User: What surface does this nanobody cover on its target, a bacterial DUF2116 family Zn-ribbon domain-containing protein?

Target sequence, possibly one domain of the protein: MKGCLECGRELLGRCDKKYCSDGCRNSYNNRVHREEMEESRLINRILNNNRKILKGLIIAGRRSSTLLELSEKGFNFRYSTSFEMKKNRKVVIYCYNYSYIIGSKGIVYVAQKII

Starting nanobody: QVQLQESGGGLVQAGGSLRLSCAASGRIFSTDNFGWFRQAPGTEREFVAAIERNGGSTYYADSVKGRFTISIDKAKNTVYLQMNSLKPEDTAVYYCAAATITRGNVRYSYWGQGTQVTVSS

Backbone model:
């Protein structure tokens, strides 16, 4: 026995029916869209915070940091905007217009991306 | 090619205020940022504040946010650091610096001689 994906009421008729009405279909789709938008907003907040941290280092004249220092500043290493594999196996990670390379011994090299 | 001279340092009681000045001369149009750094005995030089020469955007170390204000008078080519609510921890030699942008990096290549700020409890 199948229930409507939005309201849970018993569905009558064809076995491939998912909604009891067009109203429930629209409500379900709108709710799913809002949930996707919430995830995007969270990820953007994380990325913007990471960008702010990298910018702060650059403006202070720094060219490097450490995994520990960045973690203490609230940097989230799980998210980036892109990355690029360089020759010699270096991975350059981008956060919008800033870049970082995780080097040996926990050293992290930072720069502003040149466009 | 840029000369920087700080002034306005001195002795002040905790909770007091002080304004530092940095007179810039020479080829200042070739710089993009001015900054203030400080160094206490036995520590590394630390960033305090910076201002973009053209756009006026300002940046502060977390330890001074809300207490310090950086500004620039373009007509006088002078950078200021207004320091309010001073704490003994702010005691240091304060350096004015000017930066150029090279390949997307901010590089502080010009430095003043420093001015002593001492905050007594």
């Amino acid at each position: 026995m199948k229930g409507c994906l939005e309201c849970g009421r018993e569905l009558l008729g064809r076995c491939d029916k998912k909604y009891c009405s067009d109203g429930c279909r629209n409500s379900y789709n709108n709710r799913v869209h809002r949930e996707e938008m919430e995830e995007s907003r969270l990820i953007n907040r994380i990325l913007n915070n990471n960008r702010k941290i990298l910018k702060g280092l650059i403006i202070a004249g720094r060219r490097s940091s450490t995994l520990l220092e960045l973690s203490e500043k609230g940097f989230n290493f799980r998210y980036s905007t892109s990355f690029e594999m360089k020759k010699n196996r270096k991975v350059v990670i981008y956060c919008y217009n800033y870049s970082y390379i995780i080097g040996s011994k926990g050293i992290v090299y930072v720069a502003q991306k040149i466009i | 090619q840029v000369q920087l001279q700080e002034s306005g340092g001195g002795l002040v009681q905790a909770g007091g205020s002080l304004r530092l000045s940095c007179a810039a001369s020479g080829r200042i149009f070739s710089t993009d940022n001015f900054g203030w750094f400080r160094q206490a005995p036995g520590t590394e030089r630390e960033f305090v504040a910076a201002i973009e020469r053209n756009g006026g955007s300002t940046y502060y170390a977390d330890s001074v946010k809300g207490r310090f204000t950086i500004s620039i008078d373009k007509a006088k080519n002078t950078v200021y650091l207004q320091m309010n609510s001073l704490k003994p921890e702010d005691t240091a030699v304060y350096y004015c610096a000017a930066a150029t942008i090279t390949r997307g990096n901010v590089r502080y290549s010009y430095w003043g001689q420093g001015t002593q700020v001492t905050v007594s409890s």

Advisor: It covers the end of a target helix carrying Lys55, Ile58, Ile59 and Ala60, the following loop with Gly61 and Arg63, and the tail around Ile114. The patch is largely hydrophobic, with positive charges alongside. Numbering runs sequentially along each chain, not by an antibody scheme. All structures and binding effects here are computed predictions, not experimental findings.

User: Would arginine in place of the binder's Tyr59, serine in place of Asn105 and leucine in place of Val106 count as affinity maturation?

Advisor: No, they erode predicted affinity. Originally, Tyr59 in CDR2 rests on target Lys55 and Ile59, while in CDR3 Asn105 meets target Arg63 and Val106 meets target Ile58. The candidate has no reliable pose, so its new contacts are unknown. The starting nanobody remains the working design.

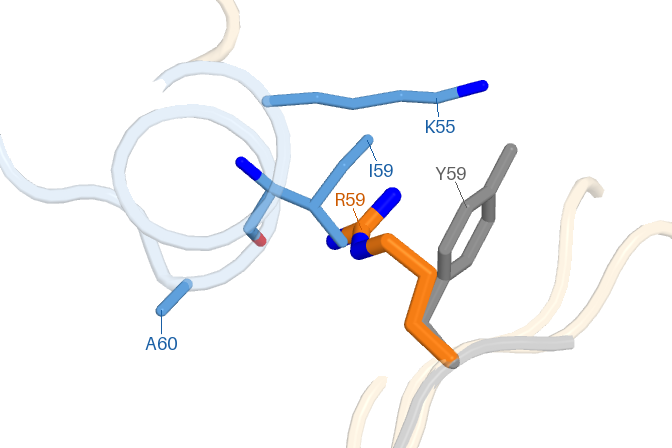
Arginine in place of Tyr59, overlaid on the earlier pose, with the old side chain gray, the new one orange, and target Lys55, Ile59 and Ala60 blue. The close-ups each come from a single predicted structure, whose polar contacts are dashed; only those that persist from model to model count as bonds in the text.

User: If glutamine in place of both Tyr59 and Arg107, and tyrosine in place of Gly104, were the only differences, would binding stay the same?

Advisor: No, it is predicted to decrease, and the binder cannot be placed with confidence. Removing Arg107's positive charge beside target Arg63 might help, but the Tyr59 ring goes too. Tyrosine may also crowd the spot where Gly104 grazes target Ile58, Gln112 and Ile114.

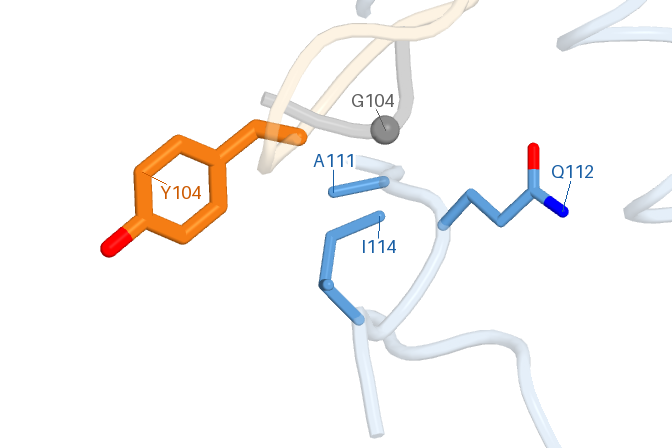
Tyrosine in place of Gly104, with target Ala111, Gln112 and Ile114.

User: How does a candidate with aspartate in place of Tyr59 and proline in place of Val106 compare with the working design?

Advisor: It falls short in predicted affinity, with no clear pose. Both original residues lie against the target helix. Aspartate could complement target Lys55 but offers target Ile59 little hydrophobic surface, and proline may distort CDR3.

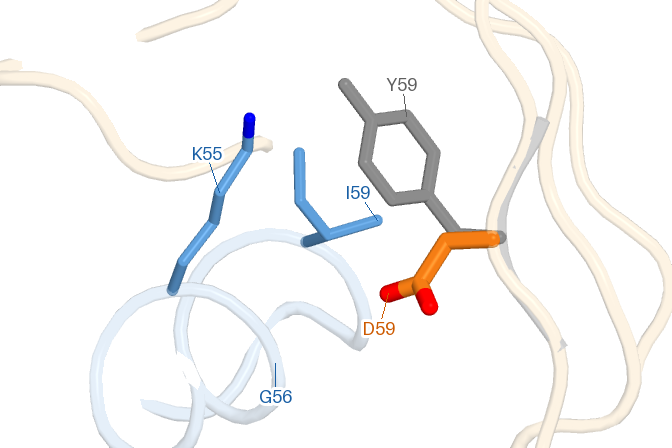
Aspartate in place of Tyr59, overlaid on the earlier pose beside target Lys55, Gly56 and Ile59.

User: Do glycine in place of Tyr59, phenylalanine in place of Arg103 and threonine in place of Arg107 make a weaker binder?

Advisor: Yes, a weaker one in the prediction. Glycine leaves no side chain to cover target Lys55 and Ile59. Without a dependable pose, it is unclear whether phenylalanine inherits Arg103's contact with target Ile114, or threonine eases repulsion at target Arg63.

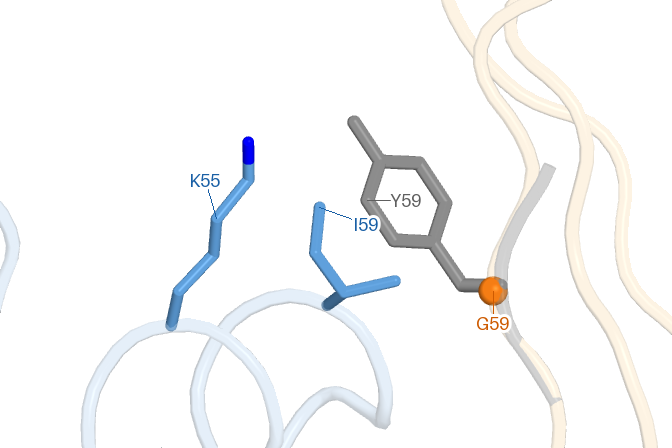
Glycine in place of Tyr59, overlaid on the earlier pose beside target Lys55 and Ile59.

User: Would tyrosine in place of Arg103, phenylalanine in place of Asn105 and histidine in place of Tyr108 mature affinity?

Advisor: No, modelled affinity erodes and the pose becomes uncertain. Tyr108 hydrogen-bonds to the backbone of target Ile59 and lies on target Gly61, and the shorter histidine may not reach. The residues meeting target Ile114 and Arg63 change too, so the cause is unresolved.

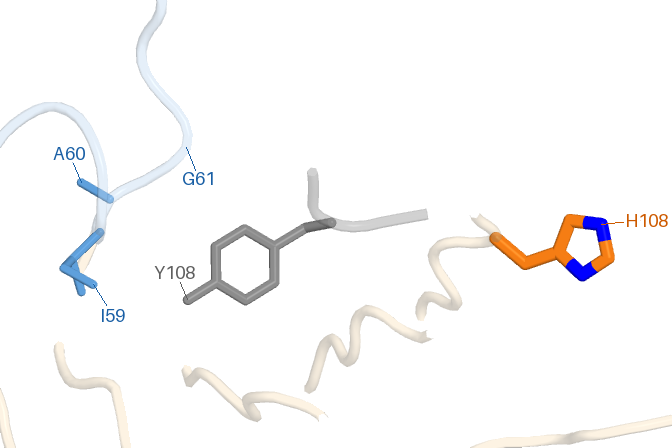
Histidine in place of Tyr108, overlaid on the earlier pose beside target Ile59, Ala60 and Gly61.

User: With only leucine in place of both Tyr59 and Arg107, would binding be unchanged?

Advisor: No, it is expected to drop, and no convincing pose emerges. Leucine removes the like charge near target Arg63 and keeps position 59 hydrophobic, but its branched shape may substitute poorly for a ring spanning target Lys55 and Ile59.

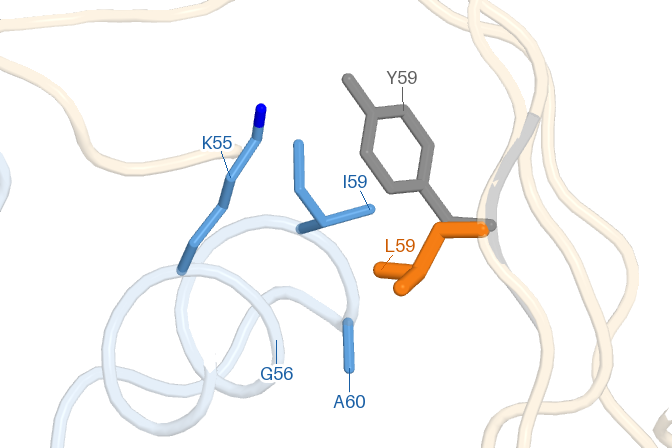
Leucine in place of Tyr59, overlaid on the earlier pose beside target Lys55, Gly56, Ile59 and Ala60.

User: How does affinity compare with serine in place of Ala50, threonine in place of Asn105 and methionine in place of Val106?

Advisor: It is predicted to fall below the working design's. Ala50 in CDR2 only brushes target Ile59, whereas Asn105 and Val106 sit against target Arg63 and Ile58. Added polarity or altered side-chain shapes could spoil that fit, but the pose is too uncertain to tell.

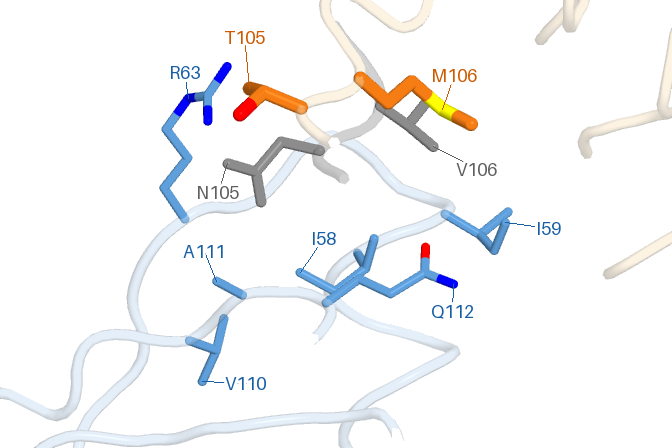
Methionine in place of Val106 and threonine in place of Asn105, overlaid on the earlier pose near target Ile58, Ile59 and Arg63.

User: Do lysine in place of Ala50, valine in place of Asn105 and tryptophan in place of Arg107 weaken binding?

Advisor: Yes, computed binding is weaker, with no settled placement. Lysine may force a long, charged chain against target Ile59, which alanine just reaches. Both binder residues near target Arg63 also turn hydrophobic, perhaps a poor match for its charge.

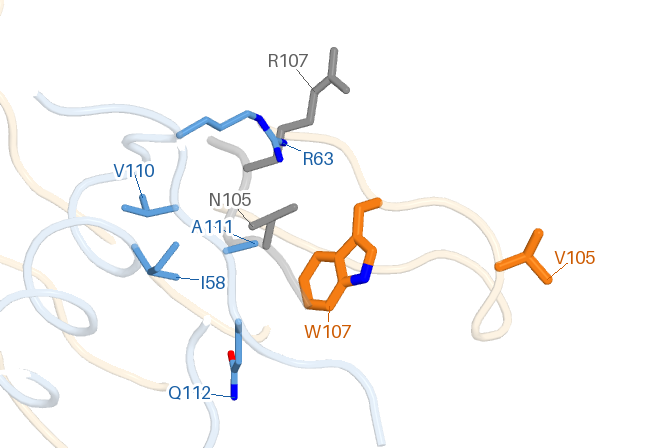
Valine in place of Asn105 and tryptophan in place of Arg107, overlaid on the earlier pose near target Ile58, Arg63 and Gln112.

User: Are arginine in place of Tyr59, glycine in place of Asn105 and phenylalanine in place of Val106 affinity-maturing mutations?

Advisor: No, together they lower predicted affinity and leave the pose undetermined. Arginine would bring positive charge toward target Lys55, and glycine removes the side chain beside target Arg63. These could mask any benefit of a larger hydrophobic group on target Ile58.

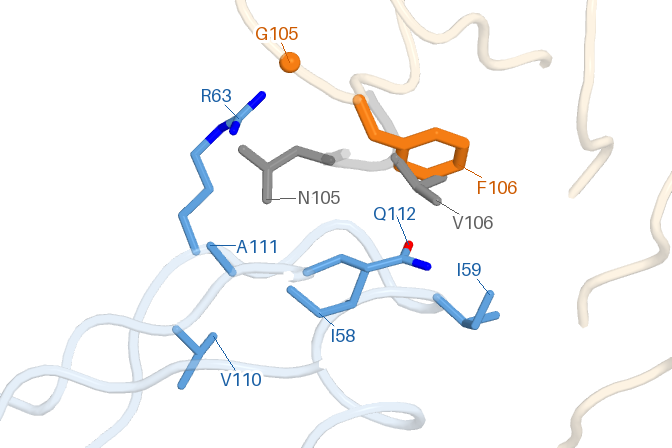
Phenylalanine in place of Val106 and glycine in place of Asn105, overlaid on the earlier pose near target Ile58, Ile59 and Arg63.

User: If histidine in place of Asn33, lysine in place of Arg103 and alanine in place of Asn105 were the only changes, would binding hold steady?

Advisor: Yes, it is predicted to stay about the same, so the working design stands. In CDR1, His33 settles on target Ile59, which asparagine only skims, and binder Arg107 no longer sits close to target Arg63. However, Lys103 hardly reaches target Ile114, and Ala105 gives up Arg63 for a faint touch on target Gln112. Gains and losses plausibly cancel.

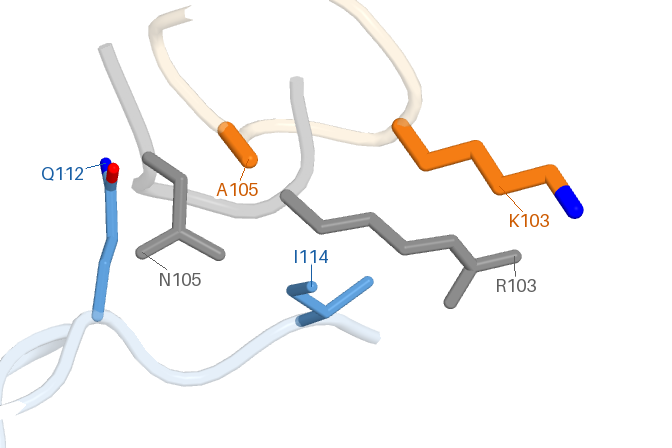
Alanine in place of Asn105 and lysine in place of Arg103, with the old binder overlaid on the new pose near target Gln112 and Ile114.

User: How does a candidate with tyrosine in place of both Asp32 and Val106, and leucine in place of Ile101, compare?

Advisor: It outperforms the working design in predicted affinity and takes its place. Where valine meets only target Ile58, Tyr106 covers both Ile58 and Ile59, although binder Asn105 loses its contact with target Arg63. Positions 32 and 101 make no consistent target contact before or after. Broader hydrophobic packing is therefore a likely explanation, though the three mutations are not separated.

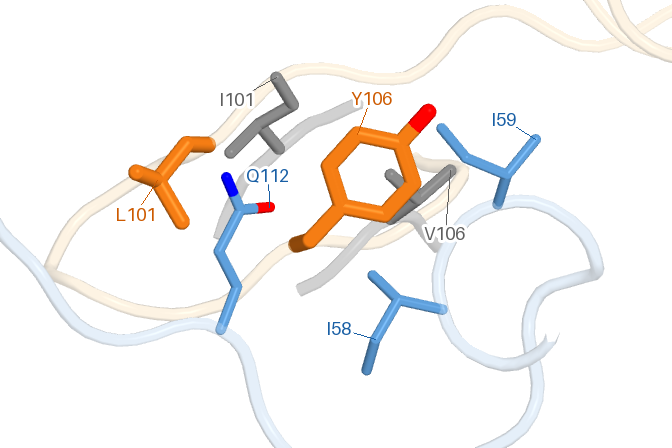
Tyrosine in place of Val106 and leucine in place of Ile101, with target Ile58, Ile59 and Gln112.

User: Do glutamate in place of Tyr59 and arginine in place of Gly104 make this a weaker binder?

Advisor: Yes, far weaker by prediction, with no trustworthy pose. In the working design, Tyr59 hydrogen-bonds to target Lys55 while resting on target Ile59, and glutamate seems suited only to the first job. Arginine also adds bulk where Gly104 skims target Gln112 and Ile114.

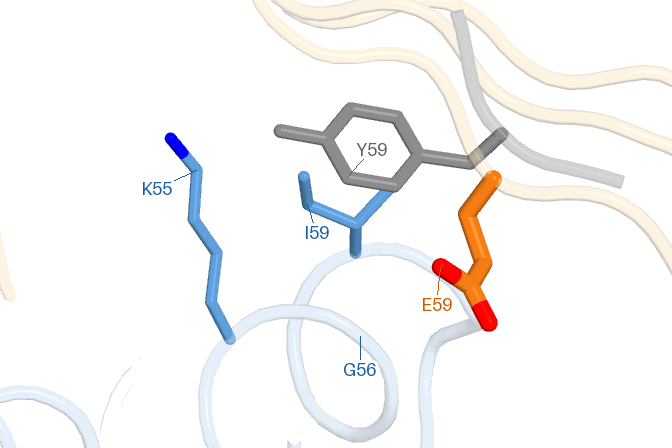
Glutamate in place of Tyr59, with target Lys55, Gly56 and Ile59.

User: Would methionine in place of Ala99, glycine in place of Asn105 and glutamate in place of Arg107 mature affinity?

Advisor: Yes, predicted affinity improves, and all three enter the working design. Met99 reaches target Ile58, where alanine has no stable contact. Gly105 lightly touches target Gln112 and Lys113. Glu107 only grazes target Arg63, but reversing the charge presumably relieves repulsion.

The pose also shifts. Framework Phe37 and Phe47 gain contacts with target Gly61 and Ile59, respectively, and the Gly104 backbone hydrogen-bonds to target Lys113. Tyr106 leaves the helix for target Gln112 and Ile114. No single mutation can take the credit.

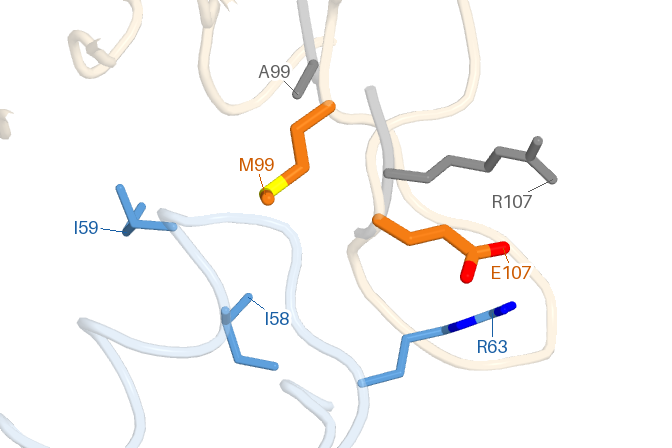
Glutamate in place of Arg107 and methionine in place of Ala99, with target Ile58, Ile59 and Arg63.

User: With just arginine in place of Tyr32 and phenylalanine in place of Tyr108, would binding remain the same?

Advisor: No, modelled binding decreases sharply and the pose is unreliable. Phenylalanine keeps the ring that lies on target Gly61 but lacks a hydroxyl to bond with the target's Ile59 backbone. Since Tyr32 only brushes target Gln112, the missing hydroxyl is the likelier cause, though arginine's charge may contribute.

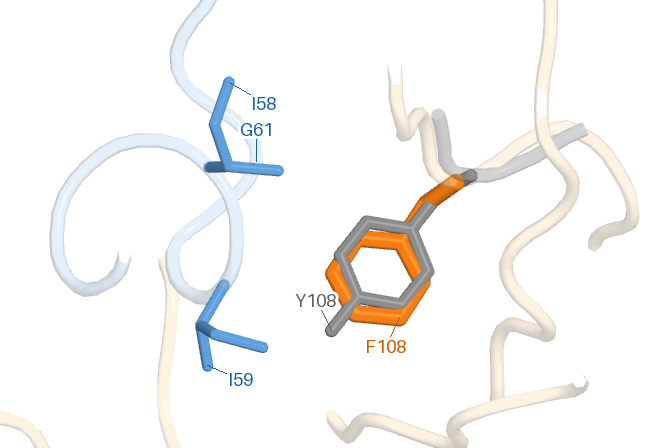
Phenylalanine in place of Tyr108, overlaid on the earlier pose beside target Ile58, Ile59 and Gly61.

User: How does glycine in place of Tyr59, with lysine in place of Tyr108, measure up to the working design?

Advisor: It falls far short in predicted affinity and cannot be placed reliably. Both tyrosines combine packing with a hydrogen bond, one to target Lys55 and the other to the target's Ile59 backbone. Neither glycine nor a flexible lysine is likely to reproduce that combination.

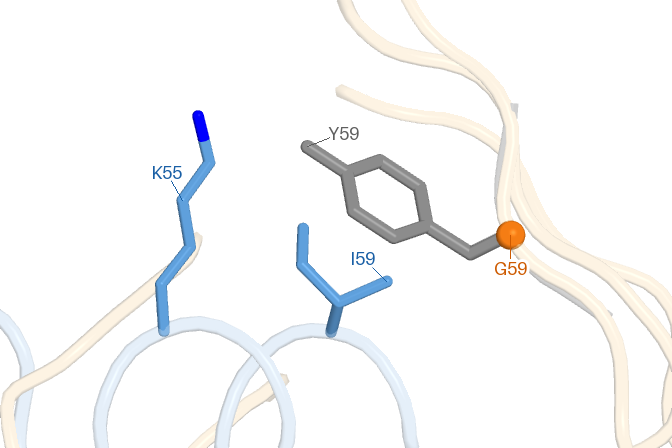
Glycine in place of Tyr59, overlaid on the earlier pose beside target Lys55 and Ile59.

User: Do tyrosine in place of Gly105 and leucine in place of Tyr108 weaken the binder?

Advisor: Yes, expected binding is much weaker, with no well-defined pose. Leucine's side chain cannot hydrogen-bond to the target's Ile59 backbone, and a ring may not fit where Gly105 passes target Gln112 and Lys113.

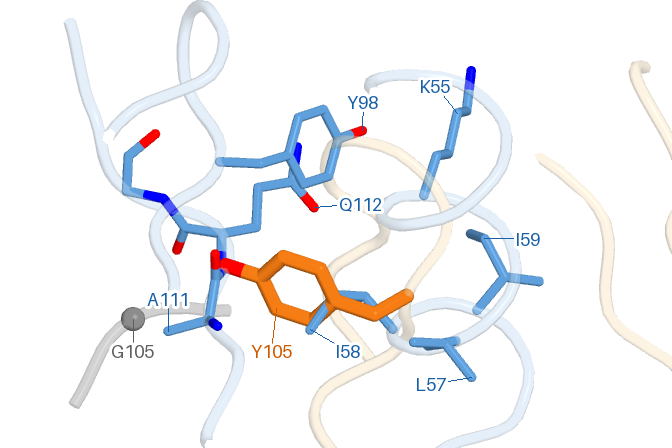
Tyrosine in place of Gly105, overlaid on the earlier pose near target Ile58, Gln112 and Lys113.

User: Would tryptophan in place of Gly104 and valine in place of Tyr106 count as affinity maturation?

Advisor: No, they erode predicted affinity severely and leave the placement in doubt. Tryptophan may disturb the loop shape that lets Gly104's backbone bond to target Lys113. Tyr106 pairs backbone to backbone with target Gln112 and leans on it and target Ile114. Valine, though accommodated in the starting pose, may be too small here.

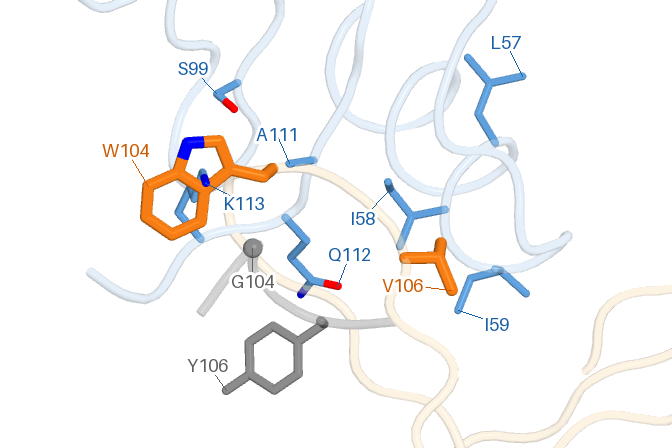
Valine in place of Tyr106 and tryptophan in place of Gly104, overlaid on the earlier pose near target Ile58, Gln112 and Lys113.

User: If alanine in place of Asn33 and proline in place of Ser109 were the only differences, would binding stay the same?

Advisor: Yes, computed binding is about level, and neither mutation is kept. Ala33 skims target Ile59 as asparagine does, and position 109 makes no lasting contact either way. Binder Tyr32 and Met99 gain packing on target Ile59, perhaps offsetting the lost contacts of Phe37, Phe47 and Gly104 with target Gly61, Ile59 and Lys113, respectively.

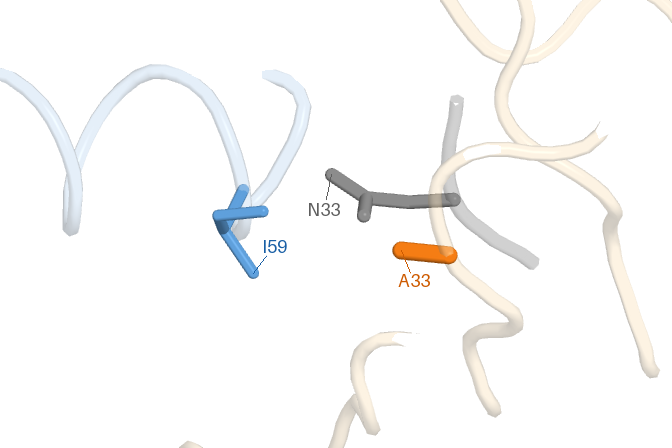
Alanine in place of Asn33, with target Ile59.

User: How does a candidate with valine in place of Asn33 and leucine in place of Tyr106 compare?

Advisor: It is predicted to outperform the working design, and both mutations are kept. Val33 turns a glancing polar contact with target Ile59 into hydrophobic packing. Leu106 retains the backbone bond and packing with target Gln112 but exchanges target Ile114 for Ile115. Binder Leu101 makes the same exchange, and Tyr32 joins them. This cluster and Val33 together may outweigh the loss of Phe37's contact with target Gly61 and Gly104's bond to target Lys113.

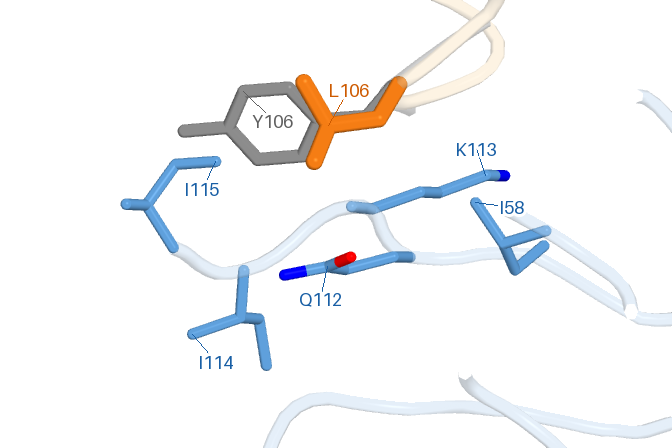
Leucine in place of Tyr106, with target Ile58, Gln112, Lys113, Ile114 and Ile115.

User: Which design is best overall, and what does this target want from a binder?

Advisor: The best carries Tyr32, Val33, Met99, Leu101, Gly105, Leu106 and Glu107. It is predicted to bind far better than the starting nanobody, with a confidently modelled interface.

Its sequence: QVQLQESGGGLVQAGGSLRLSCAASGRIFSTYVFGWFRQAPGTEREFVAAIERNGGSTYYADSVKGRFTISIDKAKNTVYLQMNSLKPEDTAVYYCAAMTLTRGGLEYSYWGQGTQVTVSS

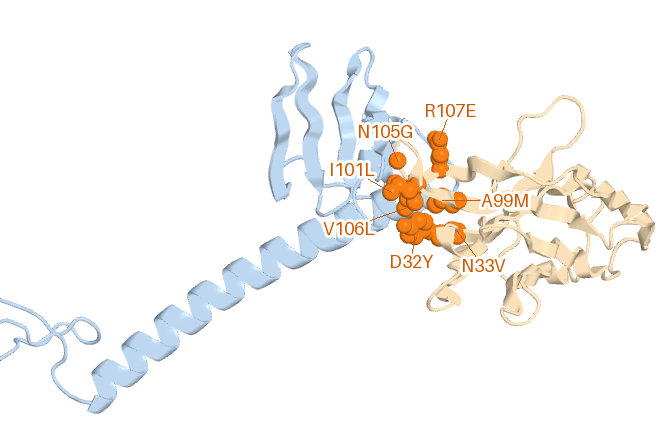
The whole final complex, with the target pale blue, the binder pale orange and side chains that differ from the start as orange spheres.

The predictions favor hydrophobic cover for the target's helix and tail. Binder Val33 and Phe47 lie on target Ile59, Met99 on target Ile58, and Phe37 and Phe47 on target Ala60. Binder Tyr32, Leu101 and Leu106 gather around target Ile115, while Leu106's backbone bonds to that of target Gln112. Acidic side chains suit the neighboring charges, with binder Glu52 and Glu107 forming salt bridges to target Lys55 and Arg63, respectively.

They also favor keeping tyrosine at binder positions 59 and 108, each supplying a ring for packing and a hydrogen bond to the target helix, and small residues at 104 and 105. Replacing either tyrosine or putting a bulky residue at 104 or 105 appears best avoided. Every candidate that does so loses predicted affinity, although each carries other mutations as well.